Fitting an antibody to a charged patch on a cyanobacterial regulator

The site on this target, a transcriptional regulator from cyanobacteria, mixes arginines and lysines with glutamates and a few hydrophobic side chains. An antibody has to pull water away from those charges and offer suitable partners in return, while fitting across helices, strands and loops.

The target sequence is: MVTQMRPDHNAKNDSRDLIPIFSDCLGCKWTVNMLLCISEGINRPGTLLKNNPGLTTKVLNECLGRLIDYKILQKLTYPEIPPRVEYRLTNFGQELMRILLKIKELQDEFEHLSQS

The starting antibody Fv is: VH: DVQLQESGPSLVKPSQTLSLTCSVTGDSIRRNDWSWIRKFPGNRLEYMGYVDDDGDSYYNPSLKSRISITRDTSKNQYYLDLNSVTTEDTATYYCANKGLRYWGQGTLVTVSA VL: DIVLTQSPATLSVTPGNSVSLSCRASQSIGRYLHWYQQKSHESPRLLIKYARILMSGIPSRFSGSGSGTDFTLSINSVETEDFGMYFCQQDENKILTFGGGTKLEIK

A model of the two together, with the target as the first chain:
């Protein structure tokens, strides 16, 4: 068996699998727009909710938590006056965003072709 | 599309307060954080500060005691007040979102006796 | 404050040639470096986010590279519409700063 030749079965190997990460991100209807928002400076929980109609605080927190676990986002806590929480793209998240921008460009091209 | 438009006086006397309005169309002001930037003669840009989605404001330390950025969500506008201006505050003033993706056209404000 | 130093201050180029514009940060800012174009009597236009991500609608002749302290904006085969000011900007911390700009002008 191929898997029997690999002694490492711990959680660290699971965190490096890109296919499950992309599947989870593409399968969640909120993820793409949340990442686009964050890349444009809409990076606070309140503004993320306002820019994603139908998103609840519970689902927002679950999505942000997964994105942090996947190393796509990092949470910035500013204990200075006034205290605030922000999110920003990690280096890996920036690469994912590059792919998402290309998908957006392709979507725009497809819609143009469909409307002429 | 989000559009921003600055308005206010083009001439202000020293020691007075410079007051500008940014009118936002194409989106609700509550959905973003909103900033002011200025461009001095000689093309130097300075980030002045922003107001967030809760109405709290954050300022460049260089302007701390002189600046106020506020908003009015019912008018979909936000504002800059800069107190005790001098000729060194002569600049083109821009409104923009915090991510600096959307910019107004800019308005030149001259501070002169 | 994080100081961004852009060089050269002015770059003269014949259309069709390629150029590189430099931005250097006084401390490491990772990839939290963004590039803007500003033509006369216009507002700044965002070209590149996060050092290397080309924004939608920006021609593919523009590209960015770098990480840490040294960053480059490249324009492959400059067109007449590309002349103007170019600024780098960082948001690694809460005090956003801009570079002094590079003027790209016709030779």
């Amino acid at each position: 068996m191929v898997t029997q030749m690999r002694p490492d079965h711990n959680a660290k190997n699971d965190s490096r699998d890109l296919i499950p990460i992309f599947s989870d991100c593409l399968g969640c209807k909120w993820t793409v727009n949340m990442l686009l928002c964050i890349s444009e400076g809409i990076n606070r929980p309140g503004t993320l909710l306002k820019n994603n109609p139908g998103l609840t605080t519970k689902v927002l927190n679950e999505c942000l938590g997964r994105l942090i676990d996947y190393k796509i986002l990092q949470k910035l806590t500013y204990p200075e006056i006034p205290p605030r929480v922000e999110y920003r793209l990690t280096n890996f998240g920036q690469e994912l965003m590059r792919i998402l921008l290309k998908i957006k460009e392709l979507q725009d091209e497809f819609e143009h072709l469909s409307q002429s | 599309d989000v559009q921003l438009q600055e308005s206010g006086p083009s001439l202000v006397k020293p020691s007075q307060t410079l007051s500008l309005t940014c009118s936002v169309t194409g989106d609700s002001i509550r959905r973003n954080d909103w900033s002011w930037i200025r461009k001095f003669p000689g093309n130097r840009l300075e980030y002045m500060g922003y107001v967030d989605d809760d109405g709290d404001s954050y300022y460049n330390p260089s302007l701390k005691s002189r600046i106020s950025i506020t908003r009015d969500t019912s008018k979909n506008q936000y504002y800059l007040d800069l107190n005790s201006v001098t000729t060194e505050d002569t600049a083109t003033y821009y409104c923009a979102n915090k991510g600096l993706r959307y910019w107004g056209q800019g308005t030149l404000v001259t501070v002169s006796a | 404050d994080i100081v961004l130093t852009q060089s050269p201050a002015t770059l003269s180029v014949t259309p069709g040639n390629s150029v590189s514009l430099s931005c250097r940060a006084s401390q490491s800012i990772g990839r939290y470096l963004h590039w803007y174009q500003q033509k006369s009597h216009e507002s700044p236009r965002l070209l590149i986010k996060y050092a290397r991500i080309l924004m939608s609608g920006i021609p593919s002749r523009f590209s960015g590279s770098g990480s840490g302290t040294d960053f480059t904006l490249s324009i492959n085969s400059v067109e007449t519409e590309d002349f103007g000011m170019y600024f780098c900007q960082q948001d690694e911390n809460k005090i956003l700063t801009f570079g002094g700009g590079t003027k790209l002008e016709i030779k």

HC and LC mark the antibody's heavy and light chains, each numbered sequentially, and residues without either label belong to the target. All structures and binding changes here come from computer prediction, with nothing measured in the lab. Each variant is compared with the template, the best design up to that point.

At the start, HC Asp52, Asp53 and Asp54 gather around Arg44, while HC Tyr50 and Tyr58 hydrogen-bond to Arg84. LC Tyr32 lies against Arg88, and LC Tyr50 against Ser39, Leu89 and Gln94.

I'd call HC R31H neutral for predicted binding. In CDR-H1, histidine rests against Lys50 and Asn51 just as arginine does, and keeps the backbone hydrogen bond to Asn51. That bond needs no particular side chain, which may explain the tolerance. The template keeps arginine.

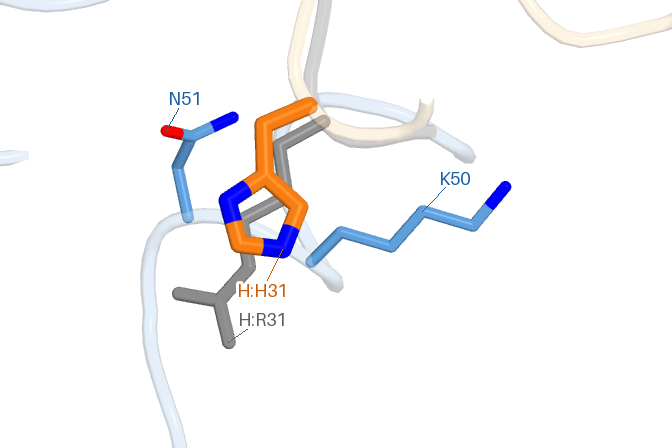
HC R31H beside Lys50 and Asn51, with the old side chain in gray, the new one in orange and target residues in blue. Here and below, any dashes link polar atoms that lie close in one sampled model; the text follows the consensus of the predictions, so the two can differ.

LC Y32W leaves the binder a much weaker one in the model. This CDR-L1 tyrosine lies against Arg88 and hydrogen-bonds to Gln74, Arg88 and the Leu89 backbone. With tryptophan, no reliable bound arrangement emerges. The larger ring and missing hydroxyl are plausible causes, and tyrosine stays.

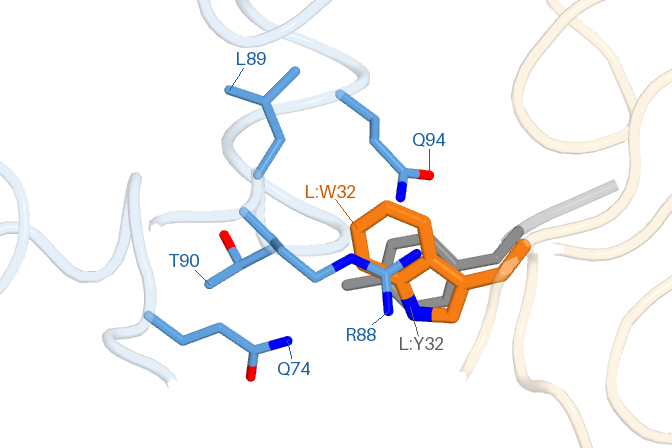
LC Y32W with Gln74, Arg88, Leu89, Thr90 and Gln94.

For binding to the target, HC D56Y is predicted to be beneficial. The CDR-H2 aspartate only grazes Pro82, whereas tyrosine settles against it, and nearby HC Tyr58 gains a hydrogen bond to Glu80. The benefit could come from the added packing or from removing a negative charge near Glu80. The change joins the template.

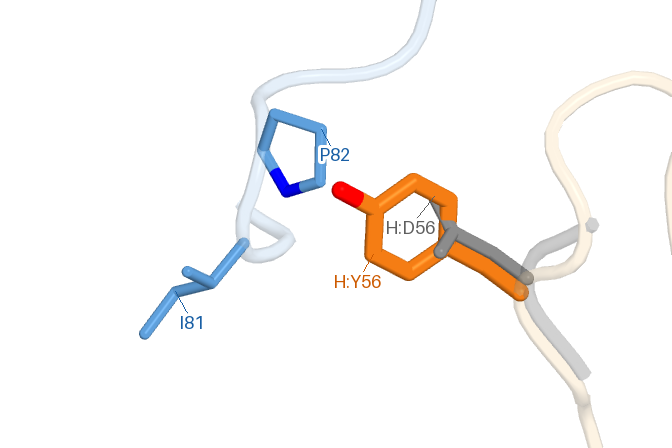
HC D56Y with Ile81 and Pro82.

With HC Y50L and LC Y50L introduced together, computed affinity falls sharply. HC Leu50 loses tyrosine's hydrogen bond to Arg84 and hardly reaches that residue, while LC Leu50 keeps Gln94 but lets go of Ser39 and Leu89. HC Tyr58 also loses its bonds to Glu80 and Arg84. Either change could be responsible, and neither is kept.

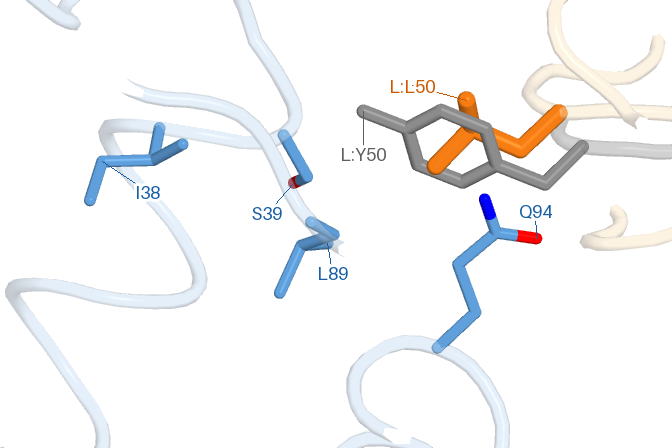
LC Y50L with Ile38, Ser39, Leu89 and Gln94.

Predicted affinity following HC R30T is maintained. Threonine preserves this CDR-H1 position's backbone hydrogen bond to Lys50 and adds some packing against it, apparently too little to matter. The template is unchanged.

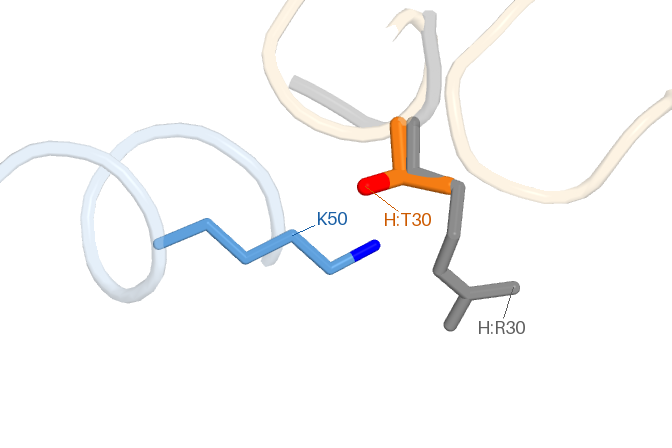
HC R30T with Lys50.

I'm flagging HC D53W as probably far looser than the template, going by the model. This CDR-H2 aspartate forms salt bridges with Arg44 and Lys50 and nestles against Thr47. Tryptophan yields no trustworthy complex, plausibly because a bulky, neutral ring can neither fit the space nor balance those charges. Aspartate stays.

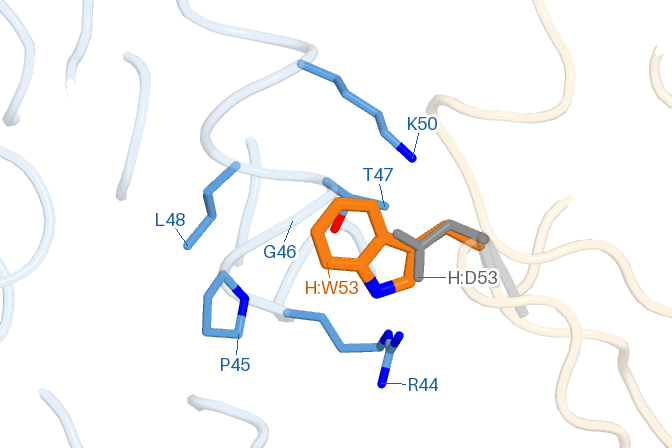
HC D53W overlaid on the template's pose, with Arg44, Pro45, Gly46, Thr47, Leu48 and Lys50.

I'd call LC Y50A a loser for predicted binding, so it is dropped. Like leucine before it, alanine keeps Gln94 and loses Ser39 and Leu89. With HC Tyr50 intact this time, the result suggests that the CDR-L2 ring matters in its own right, probably by spanning a surface that smaller side chains cannot cover.

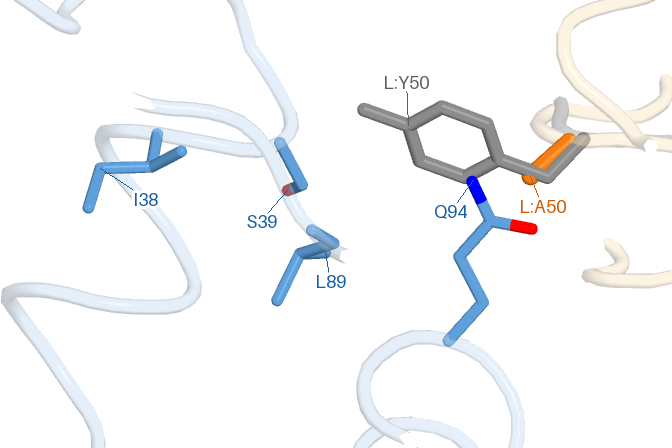
LC Y50A with Ile38, Ser39, Leu89 and Gln94.

HC Y102F leaves the binder a weaker one by prediction, and is set aside. The CDR-H3 tyrosine only brushes Glu40, and phenylalanine makes no lasting target contact. The hydroxyl may help, but so faint a contact doesn't really explain the loss.

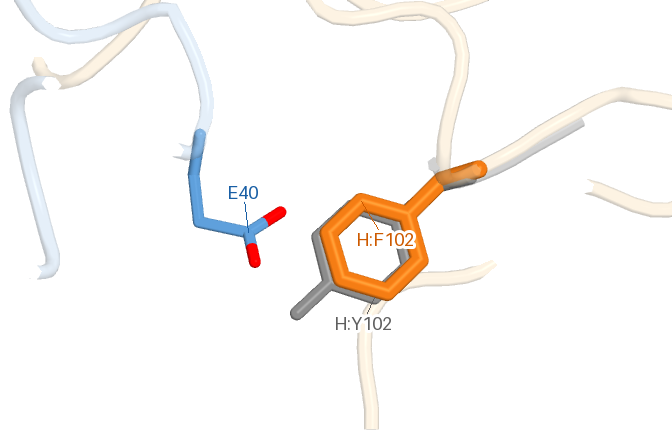
HC Y102F with Glu40.

For modelled binding, LC K94R is beneficial, and it enters the template. In CDR-L3, both side chains lie against Tyr78, form a salt bridge with Glu80 and sit near the like-charged Arg84. HC Tyr58 actually loses its hold on Glu80. Arginine's flat, spread-out charge may suit an aromatic ring and a carboxylate better, though the contacts alone don't account for the gain.

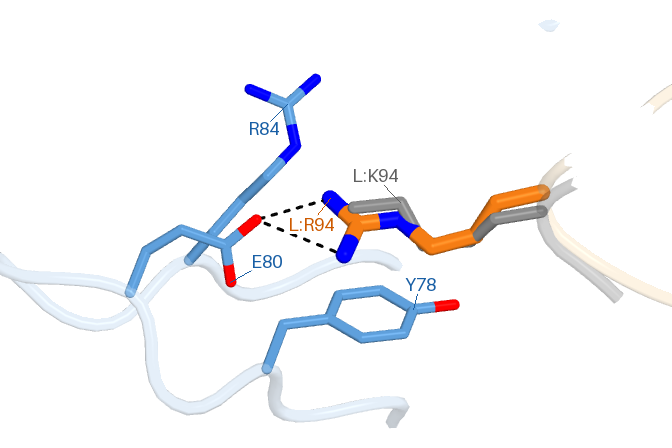
LC K94R with Tyr78, Glu80 and Arg84.

With HC Y58E and LC K49L introduced, predicted affinity rises, and both are carried forward. HC Glu58 gives up tyrosine's contacts with Arg84 and sits near Glu80, a like charge. In the framework, LC Leu49 trades lysine's hydrogen bond to the Ser39 backbone for light contact with Ser39 and Met97. Neither looks helpful locally, but HC Tyr56 now engages Glu80 and Arg84, and HC Arg101 leans on Glu40. This variant can't divide the credit.

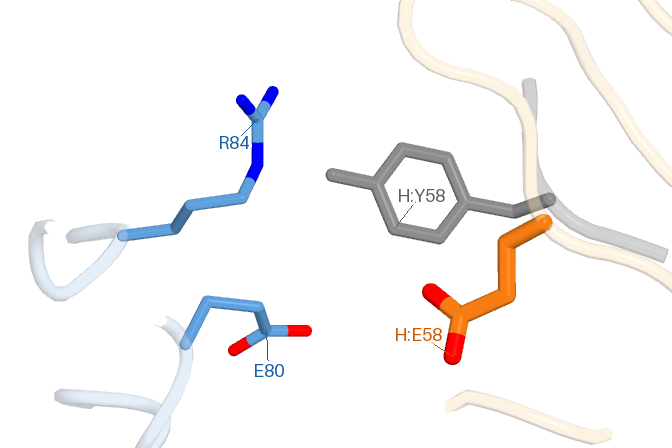
HC Y58E with Glu80 and Arg84.

Computed affinity following HC D33E and LC L49K decreases. In CDR-H1, aspartate only skims Gly41, Arg44 and Thr47, while the longer glutamate lies against Arg44 and forms a salt bridge with Arg84. LC Lys49 recovers its bond to Ser39. However, the contacts just gained by HC Tyr56 and Arg101 disappear, and the pair is dropped.

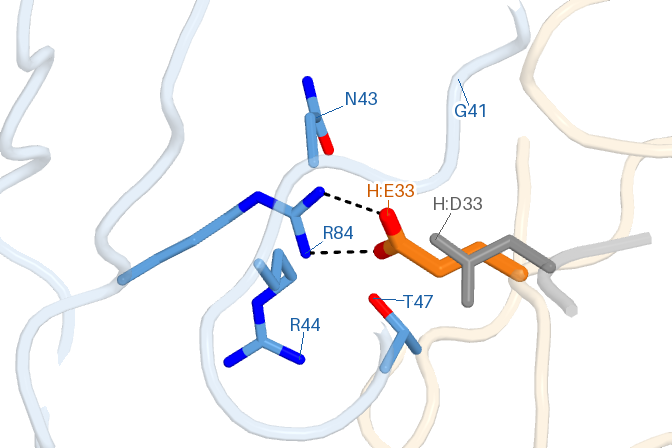
HC D33E with Gly41, Asn43, Arg44, Thr47 and Arg84.

HC Y56N with LC N93S gets flagged as probably indistinguishable from the template in the model, and neither is kept. HC Asn56 loses the ring's contacts with Glu80 and Arg84, while LC position 93 has no stable target contact either way. HC Asp33, Tyr50 and Asp52 pick up contacts with Arg84, perhaps compensating. The ring seems dispensable here, so shedding aspartate may have been part of its earlier benefit.

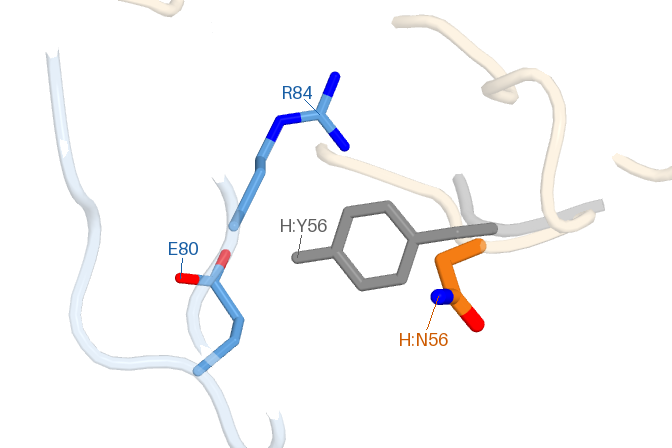
HC Y56N with Glu80 and Arg84.

I'd call HC D33E on its own neutral for predicted binding, and aspartate stays. Glutamate again bridges to Arg84, but HC Tyr56 loses Glu80 and Arg84, and HC Asp53 loses its bridge to Lys50. This points to LC L49K, alone or in combination, as the cause of the earlier pair's decline. Lysine may pay a price for being partly buried near Met97, where leucine would not.

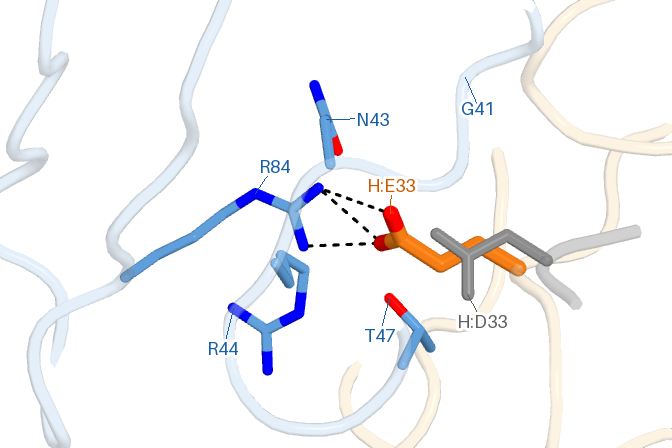
HC D33E with Gly41, Asn43, Arg44, Thr47 and Arg84.

HC N32D leaves the binder a weaker one in the prediction, so asparagine remains. Both side chains sit against Ile42 from CDR-H1, so the contacts offer no explanation. A likely cost is stripping water from a charge beside a hydrophobic residue, with no salt bridge in return.

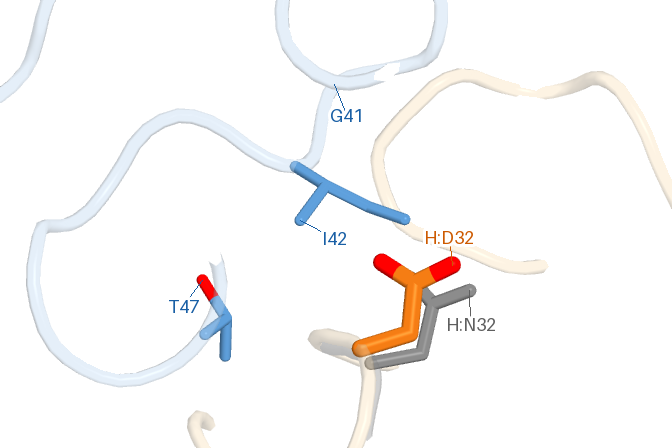
HC N32D with Gly41, Ile42 and Thr47.

For expected binding, HC R31K is neutral and isn't adopted. Lysine keeps the backbone bond to Asn51 and adds packing on Lys50 and Asn51. Elsewhere, HC Asp54 gains a salt bridge to Arg84 as HC Asp53 loses one to Lys50. As with histidine, the side chain seems secondary.

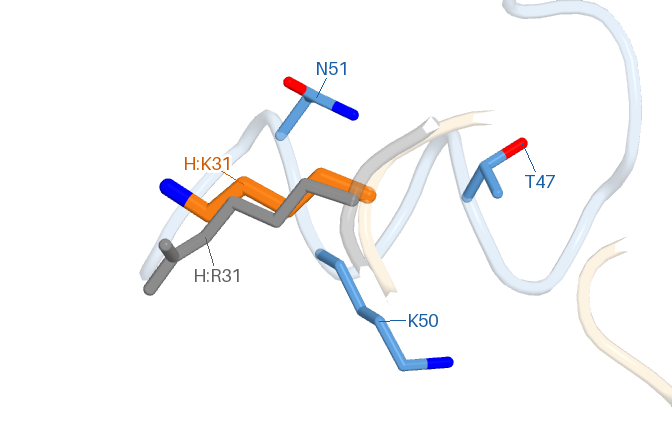
HC R31K with Thr47, Lys50 and Asn51.

With LC R31Q introduced, modelled affinity holds steady, and the template stands. Glutamine in CDR-L1 still rests on Asn91 but gives up arginine's salt bridge to Glu95. That bridge may be expendable because LC Arg52 also pairs with Glu95.

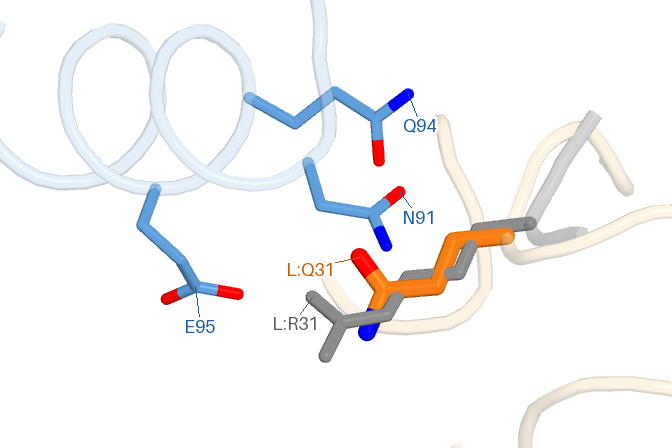
LC R31Q with Asn91, Gln94 and Glu95.

Predicted affinity following HC D52P is maintained, so it too is left out. Proline scarcely touches Arg44 and Arg84, both of which form salt bridges with the aspartate, and HC Asp53 also loses Arg44. Meanwhile HC Glu58, Tyr50 and the Tyr56 backbone gain bonds to Arg84, which may offset the losses.

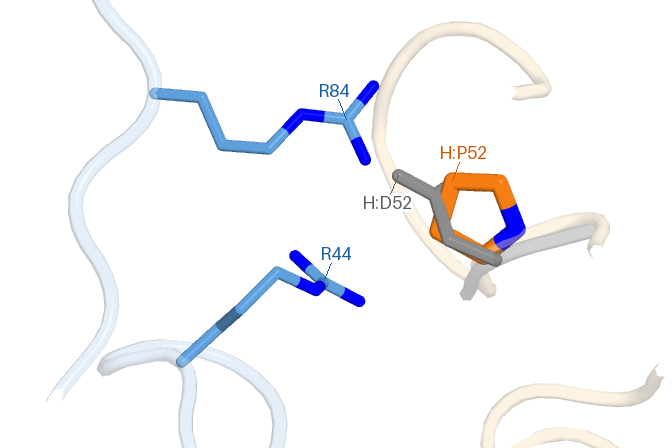
HC D52P with Arg44 and Arg84.

The best design overall carries HC D56Y, HC Y58E, LC K49L and LC K94R. It is predicted to bind far better than the starting antibody, with a confidently modelled interface.

Its sequence is: VH: DVQLQESGPSLVKPSQTLSLTCSVTGDSIRRNDWSWIRKFPGNRLEYMGYVDDDGYSEYNPSLKSRISITRDTSKNQYYLDLNSVTTEDTATYYCANKGLRYWGQGTLVTVSA VL: DIVLTQSPATLSVTPGNSVSLSCRASQSIGRYLHWYQQKSHESPRLLILYARILMSGIPSRFSGSGSGTDFTLSINSVETEDFGMYFCQQDENRILTFGGGTKLEIK

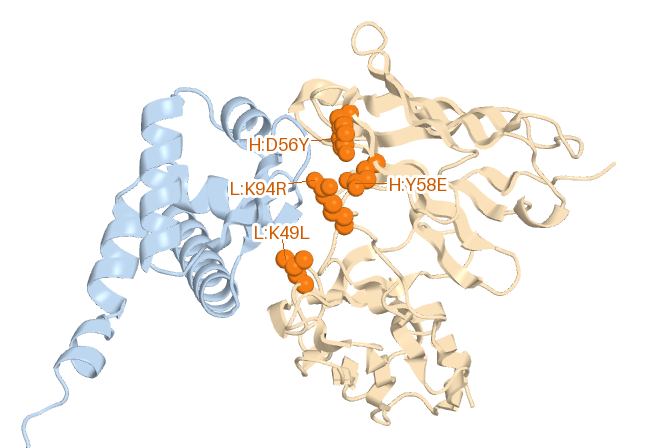
The final complex, with the target in pale blue, the binder in pale orange and the side chains that differ from the start as orange spheres.

For this target, the predictions favor a small acid at HC 53 between Arg44 and Lys50, tyrosine at LC 32 against Arg88, and tyrosine at LC 50 across Ser39, Leu89 and Gln94. They prefer arginine at LC 94 beside Tyr78 and Glu80, an uncharged residue at HC 56, and leucine at LC 49, adopted alongside glutamate at HC 58. Tyrosine is also the safer choice at HC 50 and HC 102. There is more freedom at HC 30, HC 31 and LC 31, and around Arg84, where partners seem able to stand in for one another. The changes to avoid are tryptophan at HC 53 or LC 32, a smaller side chain at LC 50, and an unpaired negative charge at HC 32 against Ile42.